User: How does an antibody grip an acidic surface where carboxylates surround exposed aromatic and aliphatic side chains? The target is a DUF4926 domain-containing protein from Flavobacteriaceae.

Target: MFKLYDVVKSKKEISEDIPIDTTGTVVMVYDEFTPIAYEVEFVNNEMETINVVTVEEEDIRSDSSDL

Starting Fv: VH: QVQLVQSGAEVKKPGSSVKVSCKASGGTSRNGVIGWVRQAPGQGLEWVGSVLPKKGRTNYARKFQGRVTITADKSSNIAYMELTSLRFEDTAVYYCAREQATIIVEGGVKKVSYREVWGQGTTVTVSS VL: QSALTQPPSASGSPGQSVTISCTGTYNEDVKFDHVSWYQQHAGKVPKLMIFEVSKRPSGVPDRFSGSKSGNTASLTVSGLQAEDEADYYCSSLTESYFERVFGGGTKLTVL

Folding the sequences together gives this model.
Amino acid sequence: MFKLYDVVKSKKEISEDIPIDTTGTVVMVYDEFTPIAYEVEFVNNEMETINVVTVEEEDIRSDSSDL
Amino acid sequence: QVQLVQSGAEVKKPGSSVKVSCKASGGTSRNGVIGWVRQAPGQGLEWVGSVLPKKGRTNYARKFQGRVTITADKSSNIAYMELTSLRFEDTAVYYCAREQATIIVEGGVKKVSYREVWGQGTTVTVSS
Amino acid sequence: QSALTQPPSASGSPGQSVTISCTGTYNEDVKFDHVSWYQQHAGKVPKLMIFEVSKRPSGVPDRFSGSKSGNTASLTVSGLQAEDEADYYCSSLTESYFERVFGGGTKLTVL
């Protein structure tokens, strides 16, 4: 389960411009749904917004492993 | 700035239905969940239900299950809440609300600007 | 009959601190990691003041703070100002059915 402002990575291709391992930030948590849903703002290497996309827990992973 | 503008007040008879609209205006973002909350006269806030427009997933309070339908039009940024089999106790102001969060850069530092935007409310009066 | 109980009223003088409690009932488990607080002035729409227990939306002053301990969440308003006079509602999710619930509200009076 992710929290607002968590930094995450996509676990799969979300769209053509959001491939696997794209960095994002959780900008909304929709915990009234099962499964829990999120809005994630995915960014490019220059931290410019690619898109804000609705995802579920299985679509993303934490960006905080051993770092 | 995103604003939520709701349809006008309604006077309904018991047993009838009401459909309240909630339209986003201004701003460019239409992401996020749309929730519906009501407030009976002199009472507190009560959650009715929510919809994820892009996923089509809904969640309704058990109290309203079977009587409420919440929908959203992805292309026009309008959401609807329809409540059927109206009762006197359904008299309330019905609000829509949308969470809004954006990534901004201030002074070279990335920040999240979080807001929750509420519609102006729609008064529904159930009266004989 | 809400899963969340608040005192019906609270009061304080300008400059003081006031804490409003939000306690879960034993009959319904509430996710106290997900508590939000709303402010509503008379005749106005609610405004989110605190989310995820202690986080403030943009534009909310840091004299509004939130915390939790056990089965109770708390909103503290420090440096009390006349404009803080309003109704305050806590909100969270139930563990069963994942329903969003509100407390009954607390009327805060600034003396």
């Amino acid at each position: 389960m992710f929290k607002l402002y968590d930094v995450v990575k996509s676990k799969k291709e979300i769209s053509e411009d959001i491939p696997i391992d794209t960095t994002g930030t959780v900008v909304m948590v929709y915990d009234e749904f099962t499964p829990i849903a999120y809005e994630v703002e995915f960014v490019n290497n220059e931290m410019e917004t690619i898109n804000v996309v609705t995802v579920e827990e299985e679509d993303i992973r934490s960006d905080s492993s051993d770092l | 700035q995103v604003q939520l503008v709701q349809s006008g007040a309604e006077v309904k008879k018991p047993g009838s239905s009401v459909k309240v609209s909630c339209k986003a205006s201004g701003g460019t973002s239409r992401n996020g969940v749309i929730g519906w909350v009501r407030q009976a006269p002199g009472q507190g806030l009560e959650w009715v239900g929510s919809v994820l427009p892009k996923k089509g997933r809904t969640n309704y309070a058990r109290k309203f299950q079977g009587r409420v339908t919440i929908t959203a039009d992805k292309s026009s940024n309008i959401a609807y809440m329809e409540l059927t089999s109206l009762r006197f106790e359904d008299t309330a102001v019905y609000y829509c609300a949308r969470e809004q969060a954006t990534i901004i850069v201030e002074g070279g530092v990335k920040k999240v600007s979080y807001r929750e935007v509420w519609g102006q409310g729609t008064t529904v009066t159930v009266s004989s | 009959q809400s899963a969340l109980t608040q005192p019906p009223s609270a009061s304080g003088s300008p400059g003081q601190s006031v804490t409003i409690s939000c306690t879960g009932t034993y009959n319904e488990d509430v996710k106290f990691d997900h508590v939000s607080w709303y402010q509503q002035h008379a005749g106005k729409v609610p405004k989110l003041m605190i989310f995820e227990v202690s986080k403030r939306p943009s534009g909310v002053p840091d004299r509004f703070s939130g915390s939790k301990s056990g089965n109770t969440a708390s909103l503290t308003v420090s440096g009390l100002q006349a404009e803080d006079e309003a109704d305050y509602y806590c909100s969270s999710l139930t563990e069963s059915y994942f329903e969003r619930v509100f407390g009954g509200g607390t009327k805060l009076t600034v003396l």

Reply: It has to cover the nonpolar groups while leaving the acids water or polar partners. Every structure and binding effect here is a computed prediction, not a measurement. HC and LC are the heavy and light chains, numbered sequentially, and each round is compared with the parent sequence, the best design so far.

User: What does LC F51Y do?

Reply: It is predicted to leave binding about the same. This framework phenylalanine has no steady target contact, whereas tyrosine rests against target Y5. The pose also differs, so the hydroxyl's role is hard to judge. The starting design remains the parent sequence.

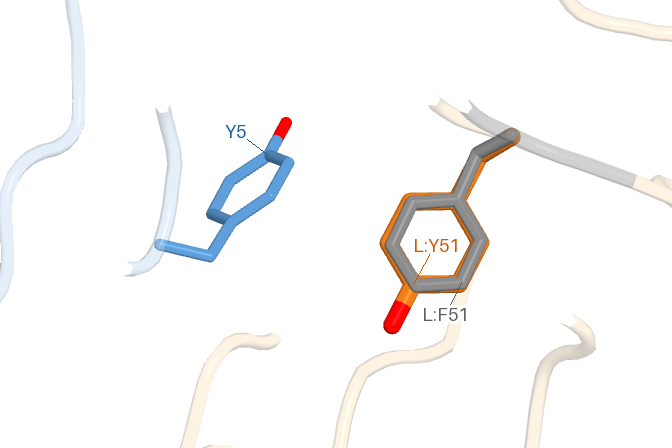
LC F51Y near target Y5, with the old binder laid onto the new pose, the old side chain gray, the new one orange and target residues blue. The close-ups each come from a single predicted structure, whose polar contacts are dashed; a bond that most other predictions lack is treated as absent in the text.

User: And HC S50D, in CDR-H2?

Reply: That is predicted to impair binding severely, and is dropped. Serine only grazes target F33, and the variant has no reliable pose. Plausibly, a carboxylate is costly beside that ring and the acidic target E32.

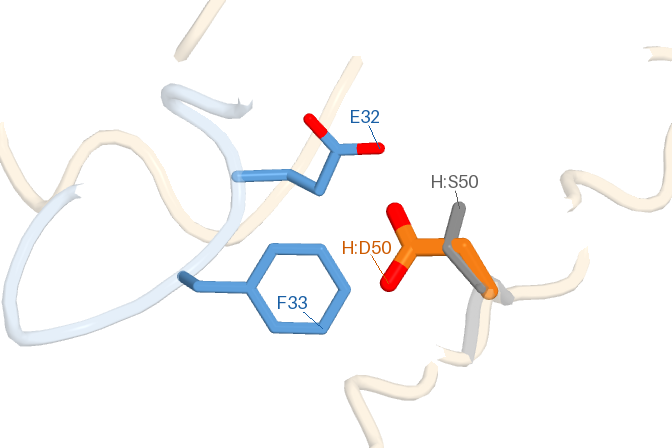
HC S50D laid onto the parent sequence's pose, with target E32 and F33.

User: What about HC E99D, in CDR-H3?

Reply: It is predicted to impair binding, so glutamate stays. E99 lightly touches target M28 and Y30. Aspartate keeps the charge with less reach, suggesting that length matters, though its pose is too uncertain to say why.

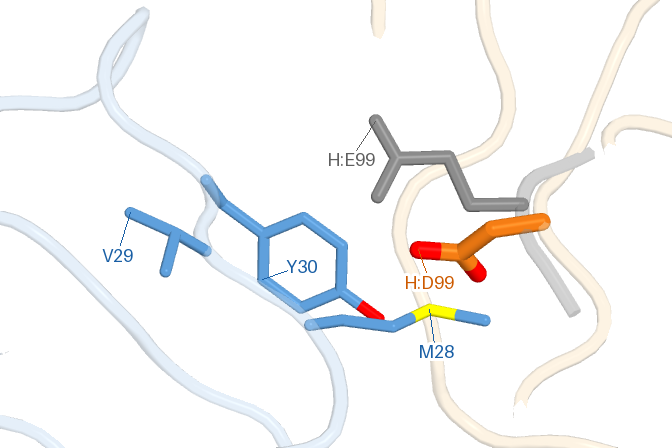
HC E99D laid onto the parent sequence's pose, with target M28, V29 and Y30.

User: How does LC H34Q fare?

Reply: Binding is predicted to be impaired, and the edit is discarded. The CDR-L1 histidine hydrogen-bonds to target D31. Glutamine can donate hydrogen bonds too, but may lack the ring's geometry; no dependable pose emerges.

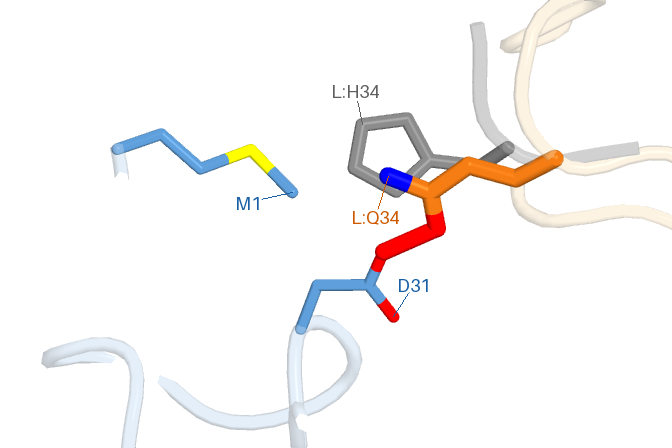
LC H34Q with target M1 and D31.

User: And LC L93A?

Reply: This is predicted to impair binding, so leucine is retained. From CDR-L3 it lies against target E32. Alanine probably covers less of that residue, although the variant cannot be placed with confidence.

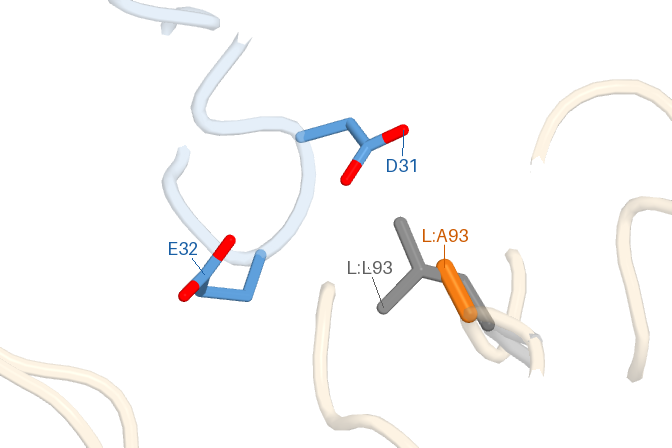
LC L93A laid onto the parent sequence's pose, with target D31 and E32.

User: What happens with HC K54A/LC F98L?

Reply: The pair is predicted to improve binding and becomes the parent sequence. In CDR-H2, lysine barely reaches target T54, while alanine sits snugly against it. LC L98 keeps phenylalanine's contact with target E32. Elsewhere, HC A101 meets target M28, and HC K110 gains a salt bridge to target E41 and a hydrogen bond to the target M47 backbone. Smaller side chains may allow closer seating, but neither edit can be credited alone.

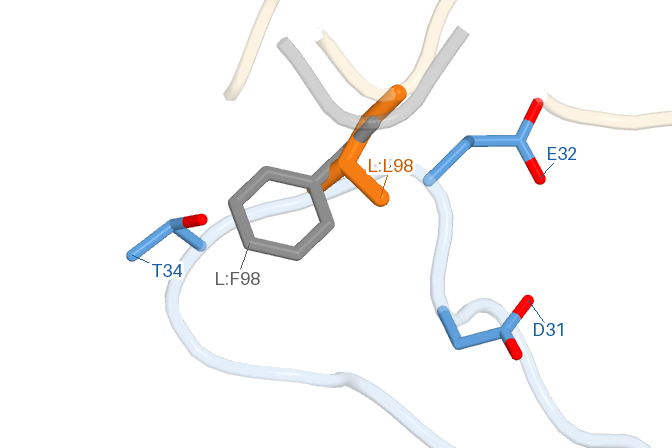
LC F98L with target D31, E32 and T34.

User: And HC R57K/A101G?

Reply: Together they are predicted to impair binding, and neither is kept. In CDR-H2, lysine preserves arginine's contacts with target F33 and E56, but trades packing on target P35 for a hydrogen bond to the target T34 backbone. In CDR-H3, glycine gives up alanine's packing on target M28, only brushing it and V27.

HC V112 gains a backbone hydrogen bond to target Y5, but the salt bridges from HC K55 to target D59 and LC R100 to target E32 disappear, as does HC K110's bond to target M47. Either edit could be responsible.

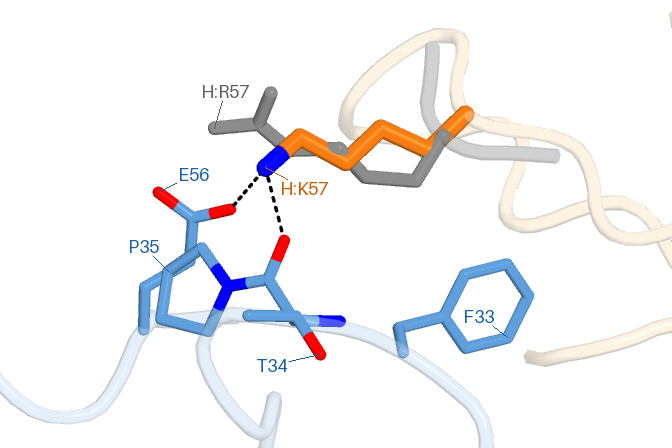
HC R57K with target F33, T34, P35 and E56.

User: What does LC K55E do, in CDR-L2?

Reply: It is predicted to improve binding and joins the parent sequence. The contacts don't explain this: lysine skims target L4, glutamate skims target L4 and Y5, and HC E99 loses its packing against target M28.

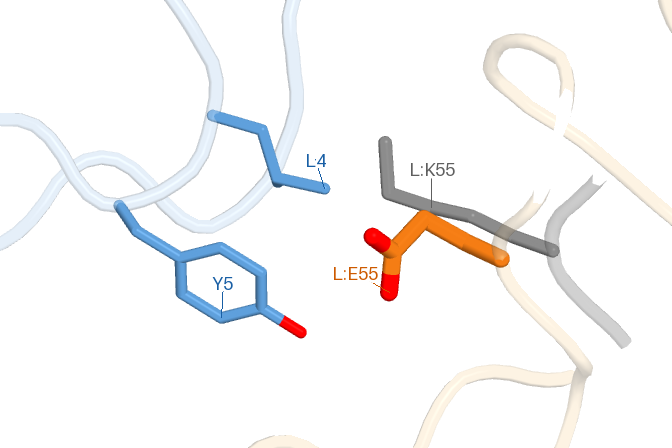
LC K55E with target L4 and Y5.

User: What about HC A101V?

Reply: Valine is predicted to improve binding and is carried forward. In this parent sequence alanine hardly touches target V27, whereas valine presses against both V27 and M28. Its extra methyl groups probably fill space over this nonpolar patch. HC S50 also settles against target F33.

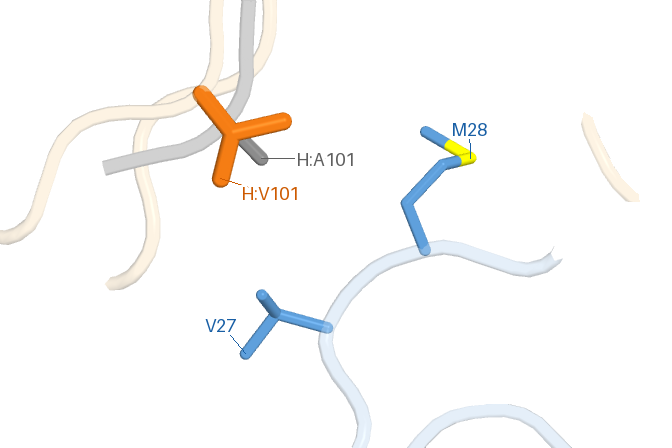
HC A101V with target V27 and M28.

User: And HC V33Y, in CDR-H1?

Reply: The edit is predicted to impair binding and is set aside. Tyrosine keeps valine's packing on target Y30 and F33 and adds a hydrogen bond to target E32. However, HC N31 loses its packing on target E39 and its bond to the target V52 backbone, and HC G32 loses its backbone bond to E39. The bulky ring seems to displace its own loop.

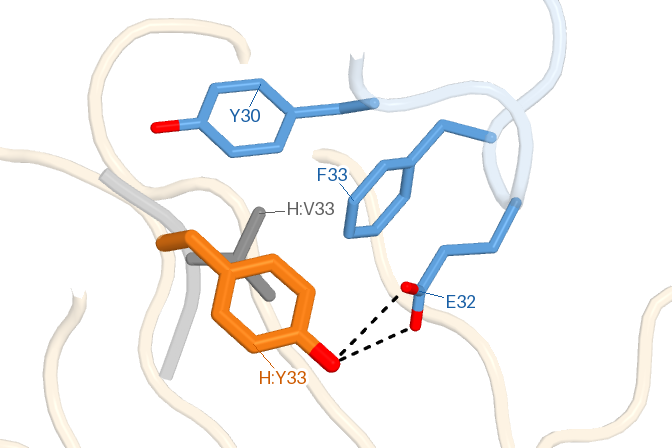
HC V33Y with target Y30, E32 and F33.

User: How about HC G56D?

Reply: Predicted binding is essentially unchanged, and the parent sequence stands. Neither residue at this CDR-H2 position makes steady target contact, which may be why the charge is tolerated.

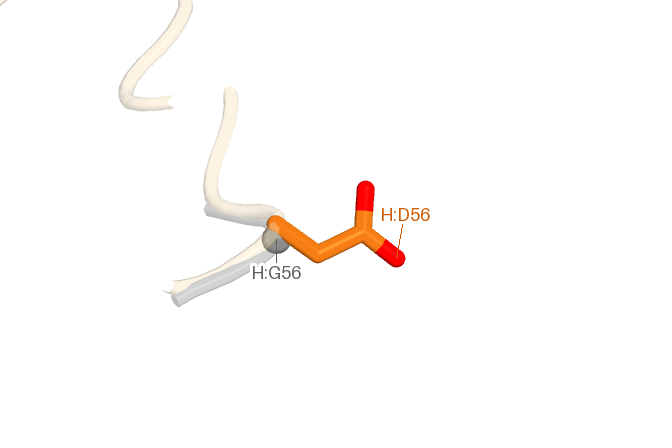
HC G56D, with no target residue close enough to draw.

User: And HC L52A, in the same loop?

Reply: It is predicted to impair binding sharply, so leucine stays. Leucine spans target Y30, F33 and T54; alanine reaches only F33. HC K55 also leaves target T54 and V55, forming salt bridges with target E56 and E58 but approaching the like-charged target K12. Those bridges apparently cannot replace the nonpolar packing.

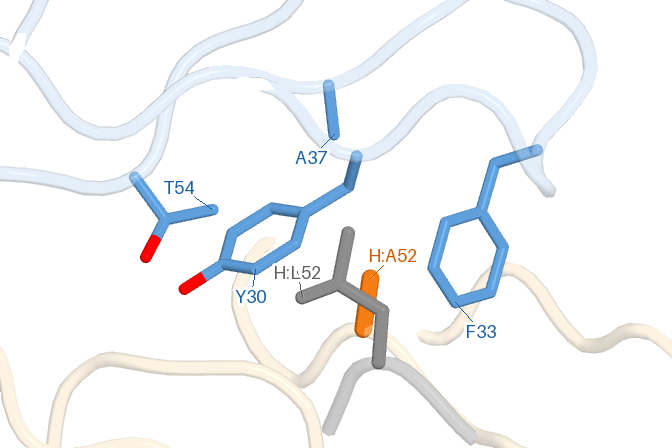
HC L52A with target Y30, F33, A37 and T54.

User: What does HC K110L do?

Reply: Leucine is predicted to impair binding and is not adopted. The CDR-H3 lysine pairs with target E41 and hydrogen-bonds to target T49 and the M47 backbone. Leucine has no side-chain donor and merely grazes E41. HC N31 and V101 also lose contacts, suggesting that the lysine steadies the wider interface.

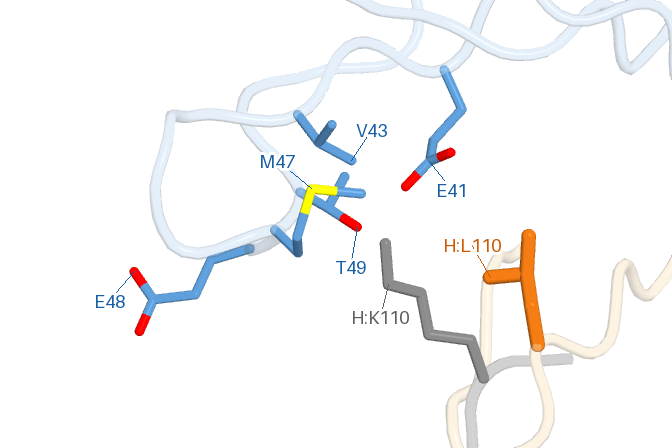
HC K110L with target E41, V43, M47, E48 and T49.

User: And HC V112P, also in CDR-H3?

Reply: Little change in binding is predicted, so valine remains. Both compact nonpolar residues lie against target V27, and a new contact between HC V101 and target E39 brings no evident benefit.

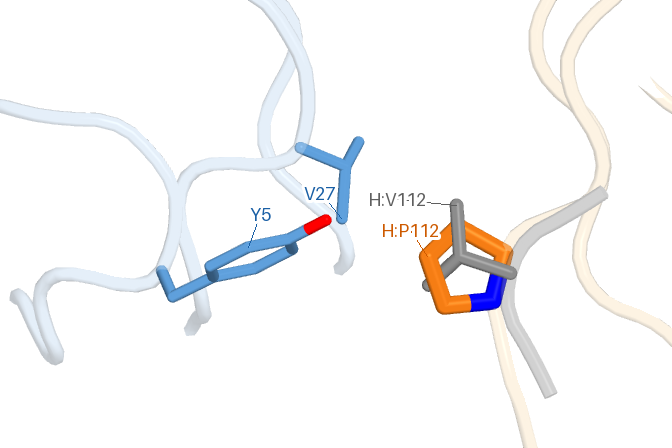
HC V112P with target Y5 and V27.

User: What about HC K55Q, in CDR-H2?

Reply: It is predicted to impair binding and is left out. Lysine runs along target T54, V55 and E56 and forms a salt bridge with target D59. Glutamine still touches E56, and both it and HC G32 gain hydrogen bonds to T54, but the bridge is gone. HC L52 and A54 also lose their packing on target T54, and HC V101 on target M28. Lysine's reach and charge probably both help.

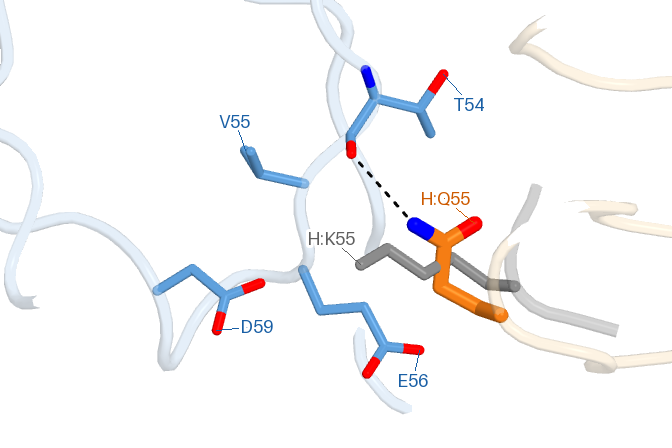
HC K55Q with target T54, V55, E56 and D59.

User: Which design comes out best?

Reply: The one with HC K54A/A101V and LC K55E/F98L. It is predicted to improve binding greatly over the start, with a confidently modelled interface.

Final Fv: VH: QVQLVQSGAEVKKPGSSVKVSCKASGGTSRNGVIGWVRQAPGQGLEWVGSVLPAKGRTNYARKFQGRVTITADKSSNIAYMELTSLRFEDTAVYYCAREQVTIIVEGGVKKVSYREVWGQGTTVTVSS VL: QSALTQPPSASGSPGQSVTISCTGTYNEDVKFDHVSWYQQHAGKVPKLMIFEVSERPSGVPDRFSGSKSGNTASLTVSGLQAEDEADYYCSSLTESYLERVFGGGTKLTVL

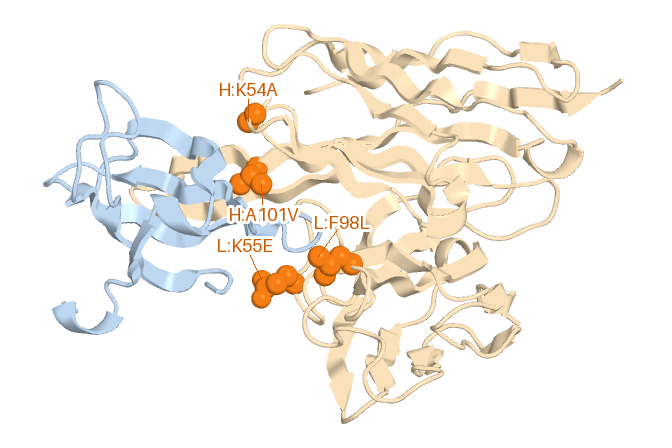
The final complex, with the target pale blue, the binder pale orange and side chains that differ from the start as orange spheres.

User: So what does this target want from a binder?

Reply: The predictions favor fitted aliphatic side chains over its nonpolar patches: HC L52 and V33 on target Y30 and F33, and HC V101 on target V27 and M28. Around these, they favor long cations, with HC K110 at target E41 and HC K55 at target D59, plus LC H34 at target D31 and LC L93 against target E32. HC E99, bonded to target Y30 in the final model, is preferred to aspartate. HC A54 with LC L98 is supported only as a pair, and LC E55 without a clear structural reason.

They argue against aspartate at HC 50, tyrosine at HC 33, trimming HC L52 or LC L93 to alanine, and neutralizing HC K55 or K110. An added hydrogen bond or salt bridge offers little if the surrounding fit is lost.